The target was a YCII-related domain-containing protein from Cyclobacterium.

Target sequence: MKKYLAIYFGGATDSEKSTPMDENLQKEFMDAWAKWAVNHKDSVVDFGCPLGRAKSVNQYGVGDKENKMIAYSIVHAESHEQAASIFIEHPHLNLHSHNSIEIIKMRHLPEMD

Starting antibody Fv, with heavy (HC) and light (LC) chains each numbered sequentially: VH: DVQLQESGPSLVKPSQTLSLTCSVTGDSSIFGRWSWIRKFPGNRLEYMGFVPLRIEPYYNPSLKSRISITRDTSKNQYYLDLNSVTTEDTATYYCANLAEGYWGQGTLVTVSA VL: DIVLTQSPATLSVTPGNSVSLSCRASQSISIYLHWYQQKSHESPRLLIKYATQSLSGIPSRFSGSGSGTDFTLSINSVETEDFGMYFCQQYMGPNRTFGGGTKLEIK

Co-folded model of the target and the binder:
Amino acid sequence: MKKYLAIYFGGATDSEKSTPMDENLQKEFMDAWAKWAVNHKDSVVDFGCPLGRAKSVNQYGVGDKENKMIAYSIVHAESHEQAASIFIEHPHLNLHSHNSIEIIKMRHLPEMD
Amino acid sequence: DVQLQESGPSLVKPSQTLSLTCSVTGDSSIFGRWSWIRKFPGNRLEYMGFVPLRIEPYYNPSLKSRISITRDTSKNQYYLDLNSVTTEDTATYYCANLAEGYWGQGTLVTVSA
Amino acid sequence: DIVLTQSPATLSVTPGNSVSLSCRASQSISIYLHWYQQKSHESPRLLIKYATQSLSGIPSRFSGSGSGTDFTLSINSVETEDFGMYFCQQYMGPNRTFGGGTKLEIK
């Protein structure tokens, strides 16, 4: 079993941002995410959490970073393709037009001892 | 468990609009992906499209100018409208959640003068 | 569109024998292929997802293999309730196209 990082990207259009989710819709979305997690509990390593604003650090100092990464999860799978299949029709993809999920293999660091 | 039931007329005249309803009951999510599929005489299956919650529906390009798939979330119902039908549209129509393998029983619609 | 070609169109078999059904895609679809069974007067029944994944409640005599463009559904020791239509469906593109089907019938 290999580990994969899933990064959830927000892609709401200007029109979709002008019609925000009400409290009932937010609850339905969280319930759908929870159902997805239960259905895949043998594959999910870390359900993850929402991500806030980013800071960037480079050779010139610290600044703010604008990006669309809004949550993450970590899963196990036998292959990259199987890891991606866990997220097909995930509730996130049904929320906003350009929402997406990127599934990235987590590579092992070399062992030192 | 989730149950799907198609309903609507069994006979439609050429040039009219075929209108069907899919009623979903049981432990389902409004963030699920609900599709329409039809089976022609001779056992050929055709994917027609799906309707998500907050984004644009997807339609099979071969049907794009004639098809509309809509939903009523409060009733947990999904609707198929197929305009300007011909005898070539005679088929058994199914609604389904393909990712989870739930299918309705299907309804035969005959298009004839 | 991604075209799926199933062969043979009809497969006659004596119960107890094993069979293999073929599905070939017009372009690579990686592992994103499902297999369905449909008996007369019934809705399609999902047998295998993502080329090889077994499902709870599906007899173990059904298995799937392949990736890319060539896929196989194997039925080990066919039983009388297995006769009917078998369809492959691709799940890679938004137009979830089906193959033309293979009819499994008693020899």
């Amino acid at each position: 079993m290999k580990k994969y990082l899933a990064i959830y990207f927000g892609g709401a259009t200007d029109s979709e941002k002008s019609t925000p989710m009400d409290e009932n819709l937010q609850k339905e979305f969280m319930d759908a995410w929870a159902k997805w997690a239960v259905n895949h509990k043998d594959s999910v390593v870390d359900f993850g959490c929402p991500l806030g604003r980013a800071k960037s650090v480079n050779q010139y100092g610290v600044g703010d970073k604008e990006n669309k990464m809004i949550a993450y999860s970590i899963v196990h799978a036998e292959s990259h393709e199987q890891a991606a299949s866990i997220f097909i029709e995930h509730p996130h993809l049904n929320l906003h037009s350009h929402n997406s999920i990127e599934i990235i293999k987590m590579r092992h660091l070399p062992e030192m001892d | 468990d989730v149950q799907l039931q198609e309903s609507g007329p069994s006979l439609v005249k050429p040039s009219q609009t075929l209108s069907l309803t899919c009623s979903v009951t049981g432990d389902s999510s409004i963030f699920g992906r609900w599709s329409w599929i039809r089976k022609f005489p001779g056992n050929r299956l055709e994917y027609m499209g799906f309707v998500p919650l907050r984004i644009e529906p997807y339609y099979n390009p071969s049907l794009k100018s004639r098809i509309s798939i809509t939903r009523d979330t409060s009733k947990n119902q999904y609707y198929l409208d197929l305009n300007s039908v011909t005898t070539e549209d005679t088929a058994t129509y199914y609604c389904a959640n393909l990712a989870e393998g739930y299918w309705g029983q299907g309804t035969l619609v005959t298009v004839s003068a | 569109d991604i075209v799926l070609t199933q062969s043979p169109a009809t497969l006659s078999v004596t119960p107890g024998n094993s069979v293999s059904l073929s599905c070939r895609a017009s372009q690579s679809i990686s592992i994103y292929l499902h297999w369905y069974q449909q008996k007369s007067h019934e809705s399609p029944r999902l047998l295998i997802k993502y080329a090889t994944q077994s499902l709870s409640g599906i007899p173990s005599r059904f298995s799937g293999s392949g990736s890319g463009t060539d896929f196989t559904l194997s039925i080990n020791s066919v039983e009388t309730e297995d006769f009917g239509m078998y369809f492959c469906q691709q799940y890679m593109g938004p137009n979830r196209t089906f193959g033309g089907g293979t009819k499994l019938e008693i020899k």

All structures and outcomes described here were computed, and none was measured experimentally.

## Mutant 1: LC 50

Proline in place of LC Tyr50, in CDR-L2, was predicted to weaken binding. Tyrosine had rested against target Ser85 and Ile88, while proline reached only Ser85, and LC Tyr91 lost its hydrogen bond to target Glu89. The larger ring probably covered this helix end better.

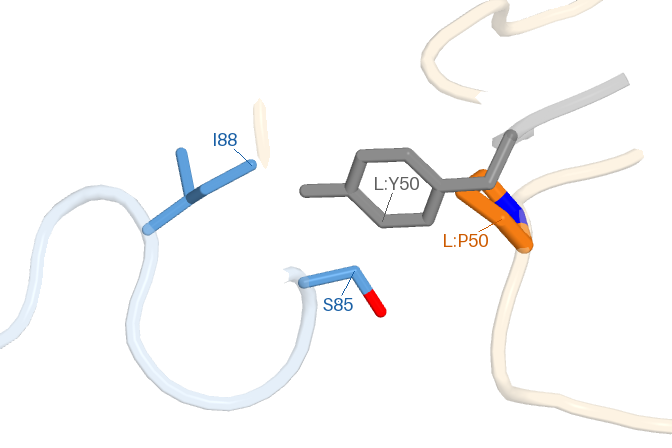
Proline in place of LC Tyr50, with the old side chain gray, the new one orange, and target Ser85 and Ile88 blue. Dashes in these pictures mark polar contacts in a single prediction; the discussion ignores those that don't recur across predictions.

## Mutant 2: HC 54, LC 50

With tyrosine in place of HC Arg54 and asparagine in place of LC Tyr50, predicted affinity fell sharply. Arg54, in CDR-H2, had hydrogen-bonded to the backbone of target Thr19 and Leu95 and lain against Leu25 and Leu95. No reliable complex emerged, and the blame could not be divided between the changes.

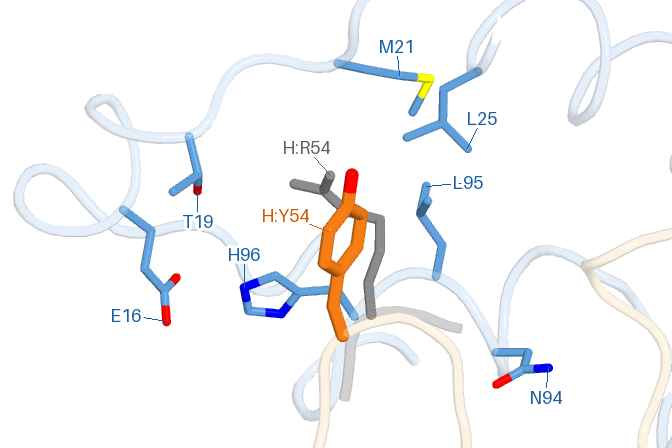
Tyrosine in place of HC Arg54, near target Thr19, Leu25 and Leu95.

## Mutant 3: HC 54

Phenylalanine in place of HC Arg54 gave a poorer predicted binder. The ring still met target Leu25 and Leu95 but could not replace arginine's hydrogen bonds to the target backbone. Hydrophobic contact alone seemed insufficient here.

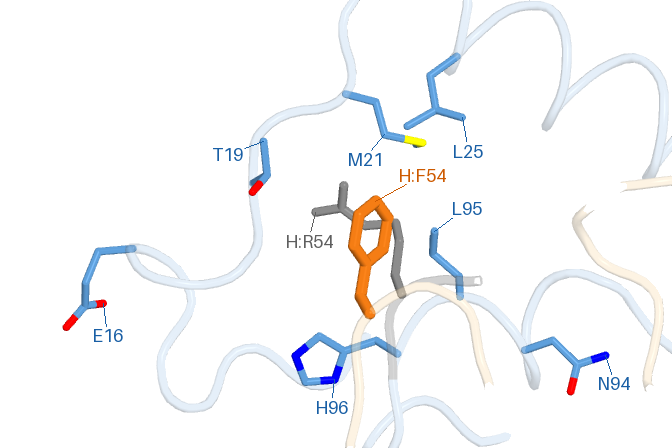
Phenylalanine in place of HC Arg54, near target Thr19, Leu25 and Leu95.

## Mutant 4: HC 53, LC 92

Predicted affinity rose with glycine in place of HC Leu53 and leucine in place of LC Met92, making this the current lead. Position 53 lost its backbone hydrogen bond to target Asn94, but HC Arg33 and Pro52 engaged that residue. HC Arg54 gained target Met21 while losing its bond to Leu95. Neither residue at LC 92 made steady contact. Glycine may have let CDR-H2 resettle, though neither change was tested alone.

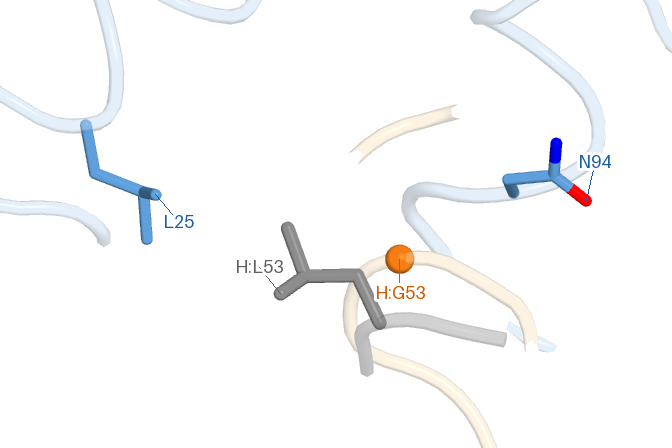
Glycine in place of HC Leu53, near target Leu25 and Asn94.

## Mutant 5: HC 54, LC 32

Leucine in place of HC Arg54, with glutamate in place of LC Tyr32, was predicted to weaken binding greatly. The complex could not be modelled with confidence. Leucine could not supply arginine's bond to the target Thr19 backbone. Tyr32, in CDR-L1, had covered target Glu81, Ser85 and Ile88, and a glutamate there may have been repelled by Glu81.

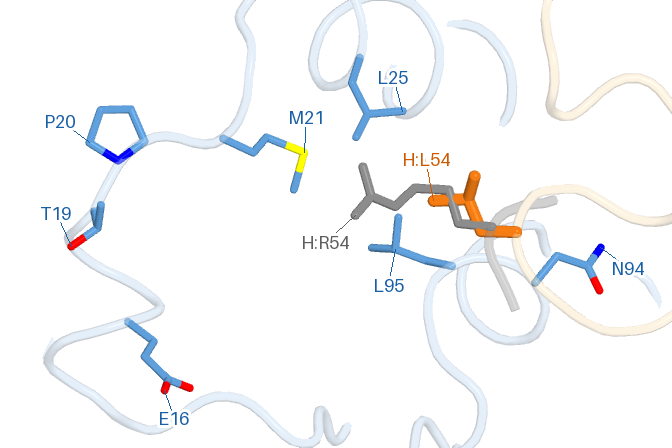
Leucine in place of HC Arg54, near target Thr19, Met21 and Leu95.

## Mutant 6: HC 52

Alanine in place of HC Pro52 improved predicted binding and became the current lead. Both residues touched target Asn94, and HC Phe31 lost contact with target Ala32 and Pro91, so the contacts did not explain the gain.

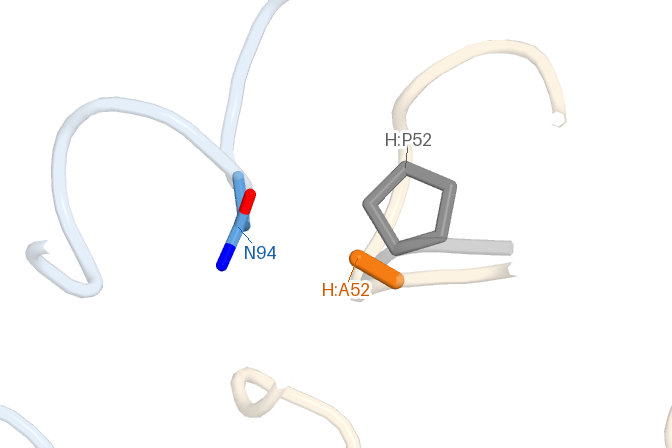
Alanine in place of HC Pro52, beside target Asn94.

## Mutant 7: HC 100

Tyrosine in place of HC Glu100, in CDR-H3, left predicted binding essentially unchanged. Glutamate had only grazed target Lys35 and Asn39, whereas tyrosine lay against both and hydrogen-bonded to the Trp36 backbone. HC Tyr102 also gained a bond to Lys35. The added contacts brought no clear benefit, and the current lead stood.

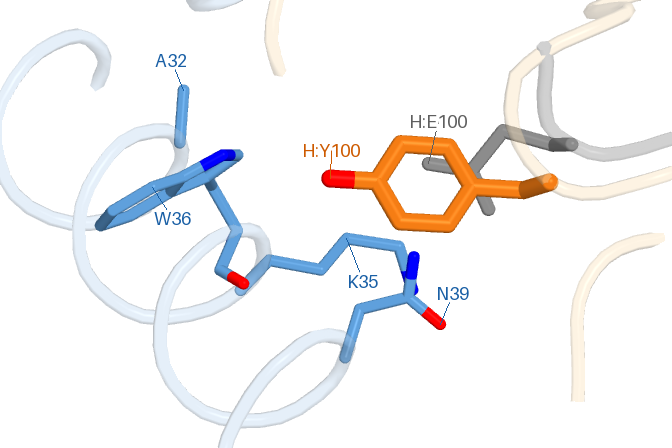
Tyrosine in place of HC Glu100, near target Lys35, Trp36 and Asn39.

## Mutant 8: HC 29, HC 100

Predicted affinity held steady with asparagine in place of HC Ser29 and tyrosine in place of HC Glu100. In CDR-H1, serine had only brushed target Glu28 and Ala32; asparagine settled against both and bonded to the Glu28 backbone. Tyr100 repeated its earlier contacts. Neither change was kept.

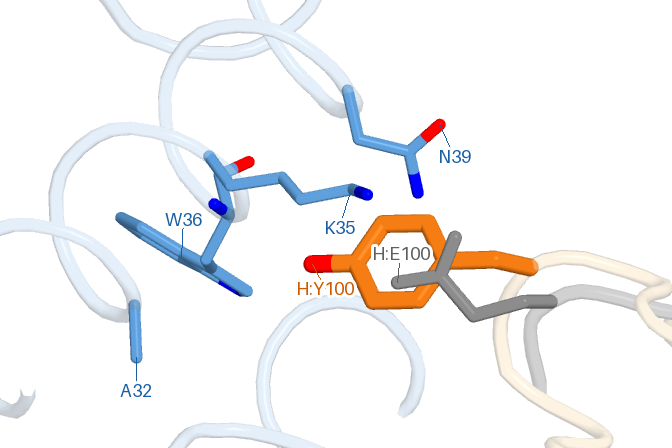
Tyrosine in place of HC Glu100, near target Ala32, Lys35, Trp36 and Asn39.

## Mutant 9: HC 28

Phenylalanine in place of HC Ser28 made little difference to predicted binding and was not kept. Neither side chain held a contact with the target, which probably explained the tolerance, although neighbouring HC Asp27 gained a salt bridge to target Lys35.

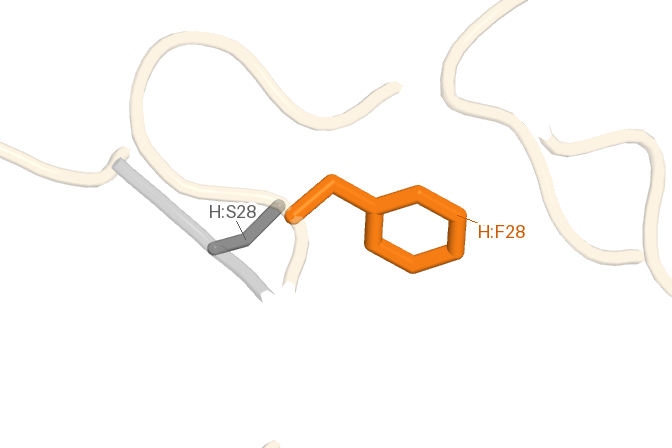
Phenylalanine in place of HC Ser28, with no target residue close enough to draw.

## Mutant 10: HC 32, LC 91

Alanine in place of HC Gly32, with phenylalanine in place of LC Tyr91, reduced predicted binding. Alanine, like glycine, hardly reached target Asn94. Phenylalanine, in CDR-L3, kept target Ile88 but lost both the packing and the hydrogen bond with Glu89. Losing Glu89 altogether was a plausible cause, though the changes were not separated.

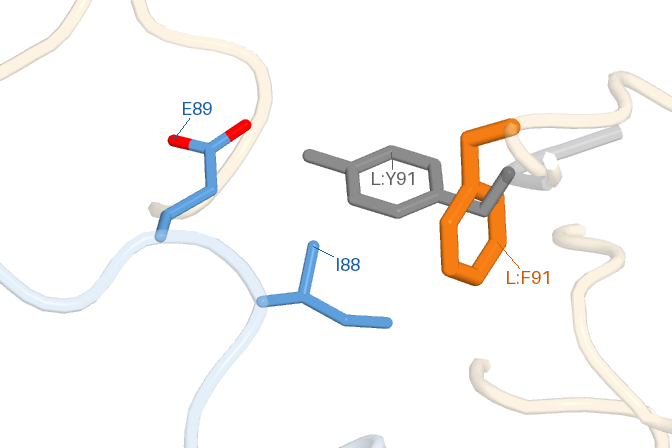
Phenylalanine in place of LC Tyr91, near target Ile88 and Glu89.

## Mutant 11: HC 31, LC 32

Valine in place of HC Phe31 and leucine in place of LC Tyr32 made a much poorer predicted binder. Phe31 had nestled among target Leu25, Glu28, Phe29 and Leu95; of these, valine reached only Phe29. Leucine lost tyrosine's bond to the target Glu81 backbone and merely skimmed Ser85 and Ile88. Both replacements were probably too small for their sites.

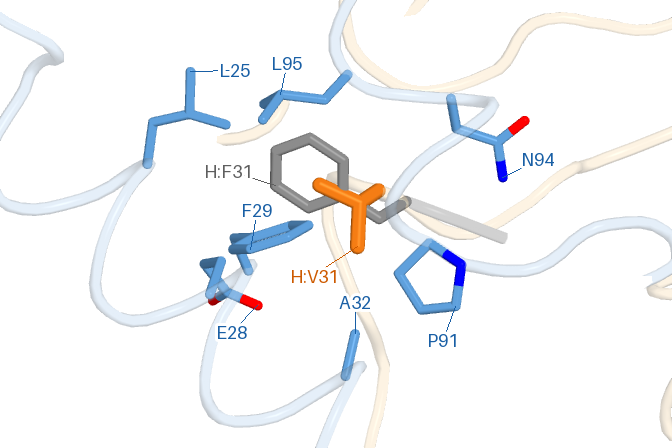
Valine in place of HC Phe31, near target Leu25, Glu28, Phe29 and Leu95.

## Mutant 12: HC 27, HC 32, HC 100

Glutamate in place of HC Asp27, leucine in place of HC Gly32 and tyrosine in place of HC Glu100 were together predicted to strengthen binding. All three entered the current lead. Glu27 remained marginal at target Lys35, Leu32 newly leaned on that lysine, and Tyr100 again engaged target Lys35, Trp36 and Asn39. HC Ser29 gained hydrogen bonds to target Glu28. Since Tyr100 alone had been neutral, the gain apparently needed at least one of the other changes.

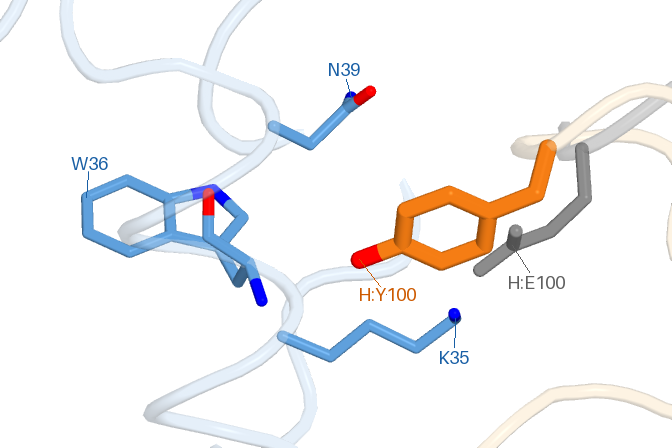
Tyrosine in place of HC Glu100, beside target Lys35, Trp36 and Asn39.

## Mutant 13: HC 102, LC 52

With proline in place of HC Tyr102 and serine in place of LC Thr52, predicted binding was about the same. Proline gave up tyrosine's packing and hydrogen bond with target Lys35, and serine lost a faint contact with target Gln82. These contacts appeared dispensable, and the current lead stayed.

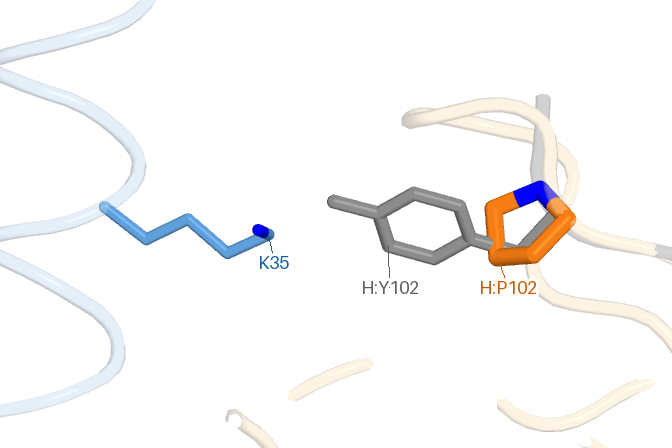
Proline in place of HC Tyr102, near target Lys35.

## Mutant 14: HC 102

Leucine in place of HC Tyr102 left predicted affinity level and was not adopted. Target Lys35 was again released, while HC Leu32 picked up target Ala32. This supported the inference that Tyr102 contributed little.

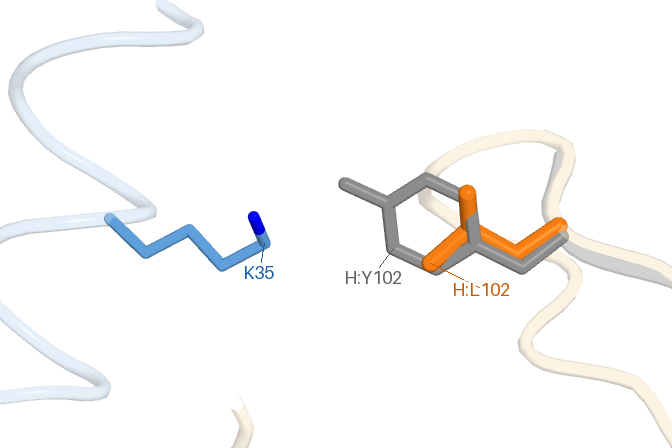
Leucine in place of HC Tyr102, near target Lys35.

## Mutant 15: LC 32

Predicted affinity fell with tryptophan in place of LC Tyr32. The larger ring kept target Glu81, Ser85 and Ile88 and added Ala84, but lost the hydrogen bond to the Glu81 backbone. HC Ser29 also lost a bond to target Glu28. Extra surface apparently did not make up for tyrosine's hydroxyl.

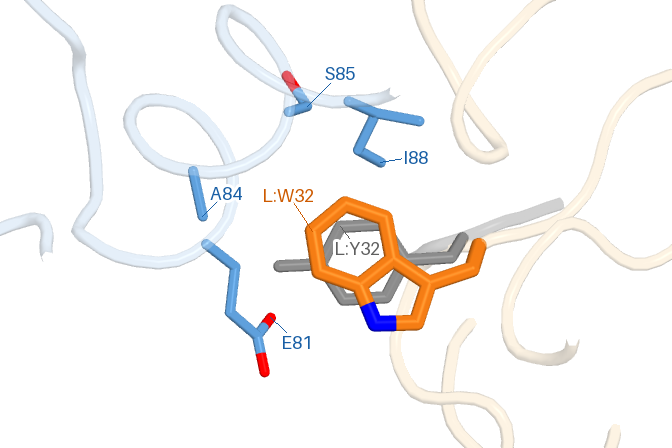
Tryptophan in place of LC Tyr32, near target Glu81, Ala84, Ser85 and Ile88.

## Mutant 16: HC 29, LC 91

Leucine in place of HC Ser29 and tryptophan in place of LC Tyr91 gave a comparable predicted binder, which was not kept. Leucine traded hydrogen bonds to target Glu28 for packing against Asp31, Ala32 and Lys35. Tryptophan lost the bond to target Glu89 but, unlike phenylalanine, still lay against it. That packing may have mattered more than the bond, unless the two changes offset each other.

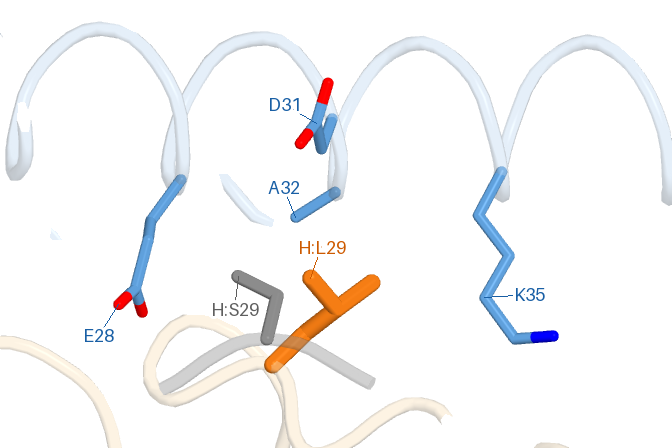
Leucine in place of HC Ser29, near target Glu28, Asp31, Ala32 and Lys35.

## Mutant 17: HC 29, HC 31, HC 55

Methionine in place of HC Ser29, tryptophan in place of HC Phe31 and glutamate in place of HC Ile55 sharply reduced predicted binding. Methionine lost serine's hold on target Glu28 and Ala32. Tryptophan touched more of the target than phenylalanine, adding Leu25, Ala32 and Pro91 while losing Met21. Glutamate abandoned isoleucine's packing on target Asn94, His96 and Ser97. That loss may have been costly, but no change was isolated.

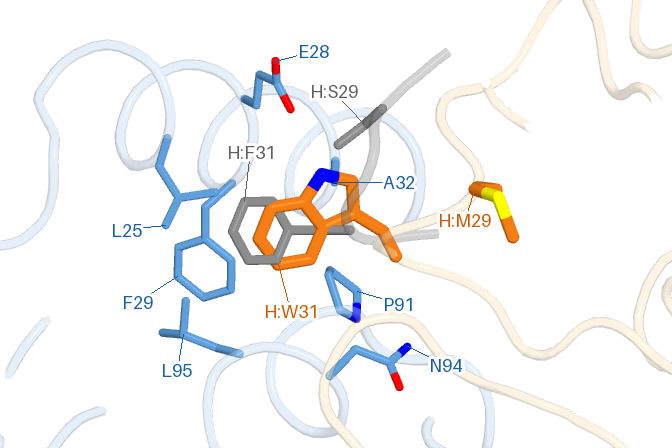
Tryptophan in place of HC Phe31 and methionine in place of HC Ser29, near target Leu25, Glu28, Phe29, Ala32 and Leu95.

## Overall lead

Mutant 12 was the best design, a far better predicted binder than the start, with a confidently modelled interface. It carried HC Glu27, Leu32, Ala52, Gly53 and Tyr100, and LC Leu92.

Its sequence: VH: DVQLQESGPSLVKPSQTLSLTCSVTGESSIFLRWSWIRKFPGNRLEYMGFVAGRIEPYYNPSLKSRISITRDTSKNQYYLDLNSVTTEDTATYYCANLAYGYWGQGTLVTVSA VL: DIVLTQSPATLSVTPGNSVSLSCRASQSISIYLHWYQQKSHESPRLLIKYATQSLSGIPSRFSGSGSGTDFTLSINSVETEDFGMYFCQQYLGPNRTFGGGTKLEIK

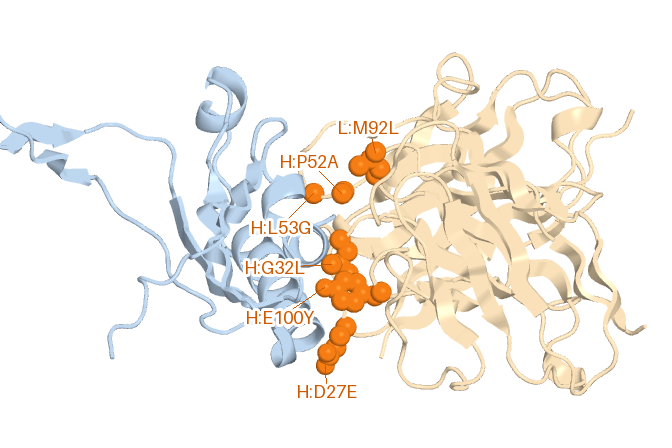
The final complex, with the target pale blue, the binder pale orange and the changed side chains as orange spheres.

The predictions favored keeping HC Arg54, which combined a hydrogen bond to the target Thr19 backbone with packing on Met21 and Leu95. They also favored tyrosines at LC 32 and 50, covering the target from Glu81 to Ile88. Evidence from combined changes supported HC Phe31 against target Phe29 and Leu95, hydrophobic HC Ile55 by His96, and a large aromatic at LC 91 reaching target Glu89, which also formed a salt bridge with LC Arg96.

Gains came with small residues at HC 52 and 53, near target Asn94, and with the combination that set HC Leu32 and Tyr100 against target Lys35. HC 28 and 102 were tolerant. The predictions argued against replacing HC Arg54 with a hydrophobic residue, shrinking the interface aromatics, putting acids at LC 32 or HC 55, and assuming that more contact meant tighter binding.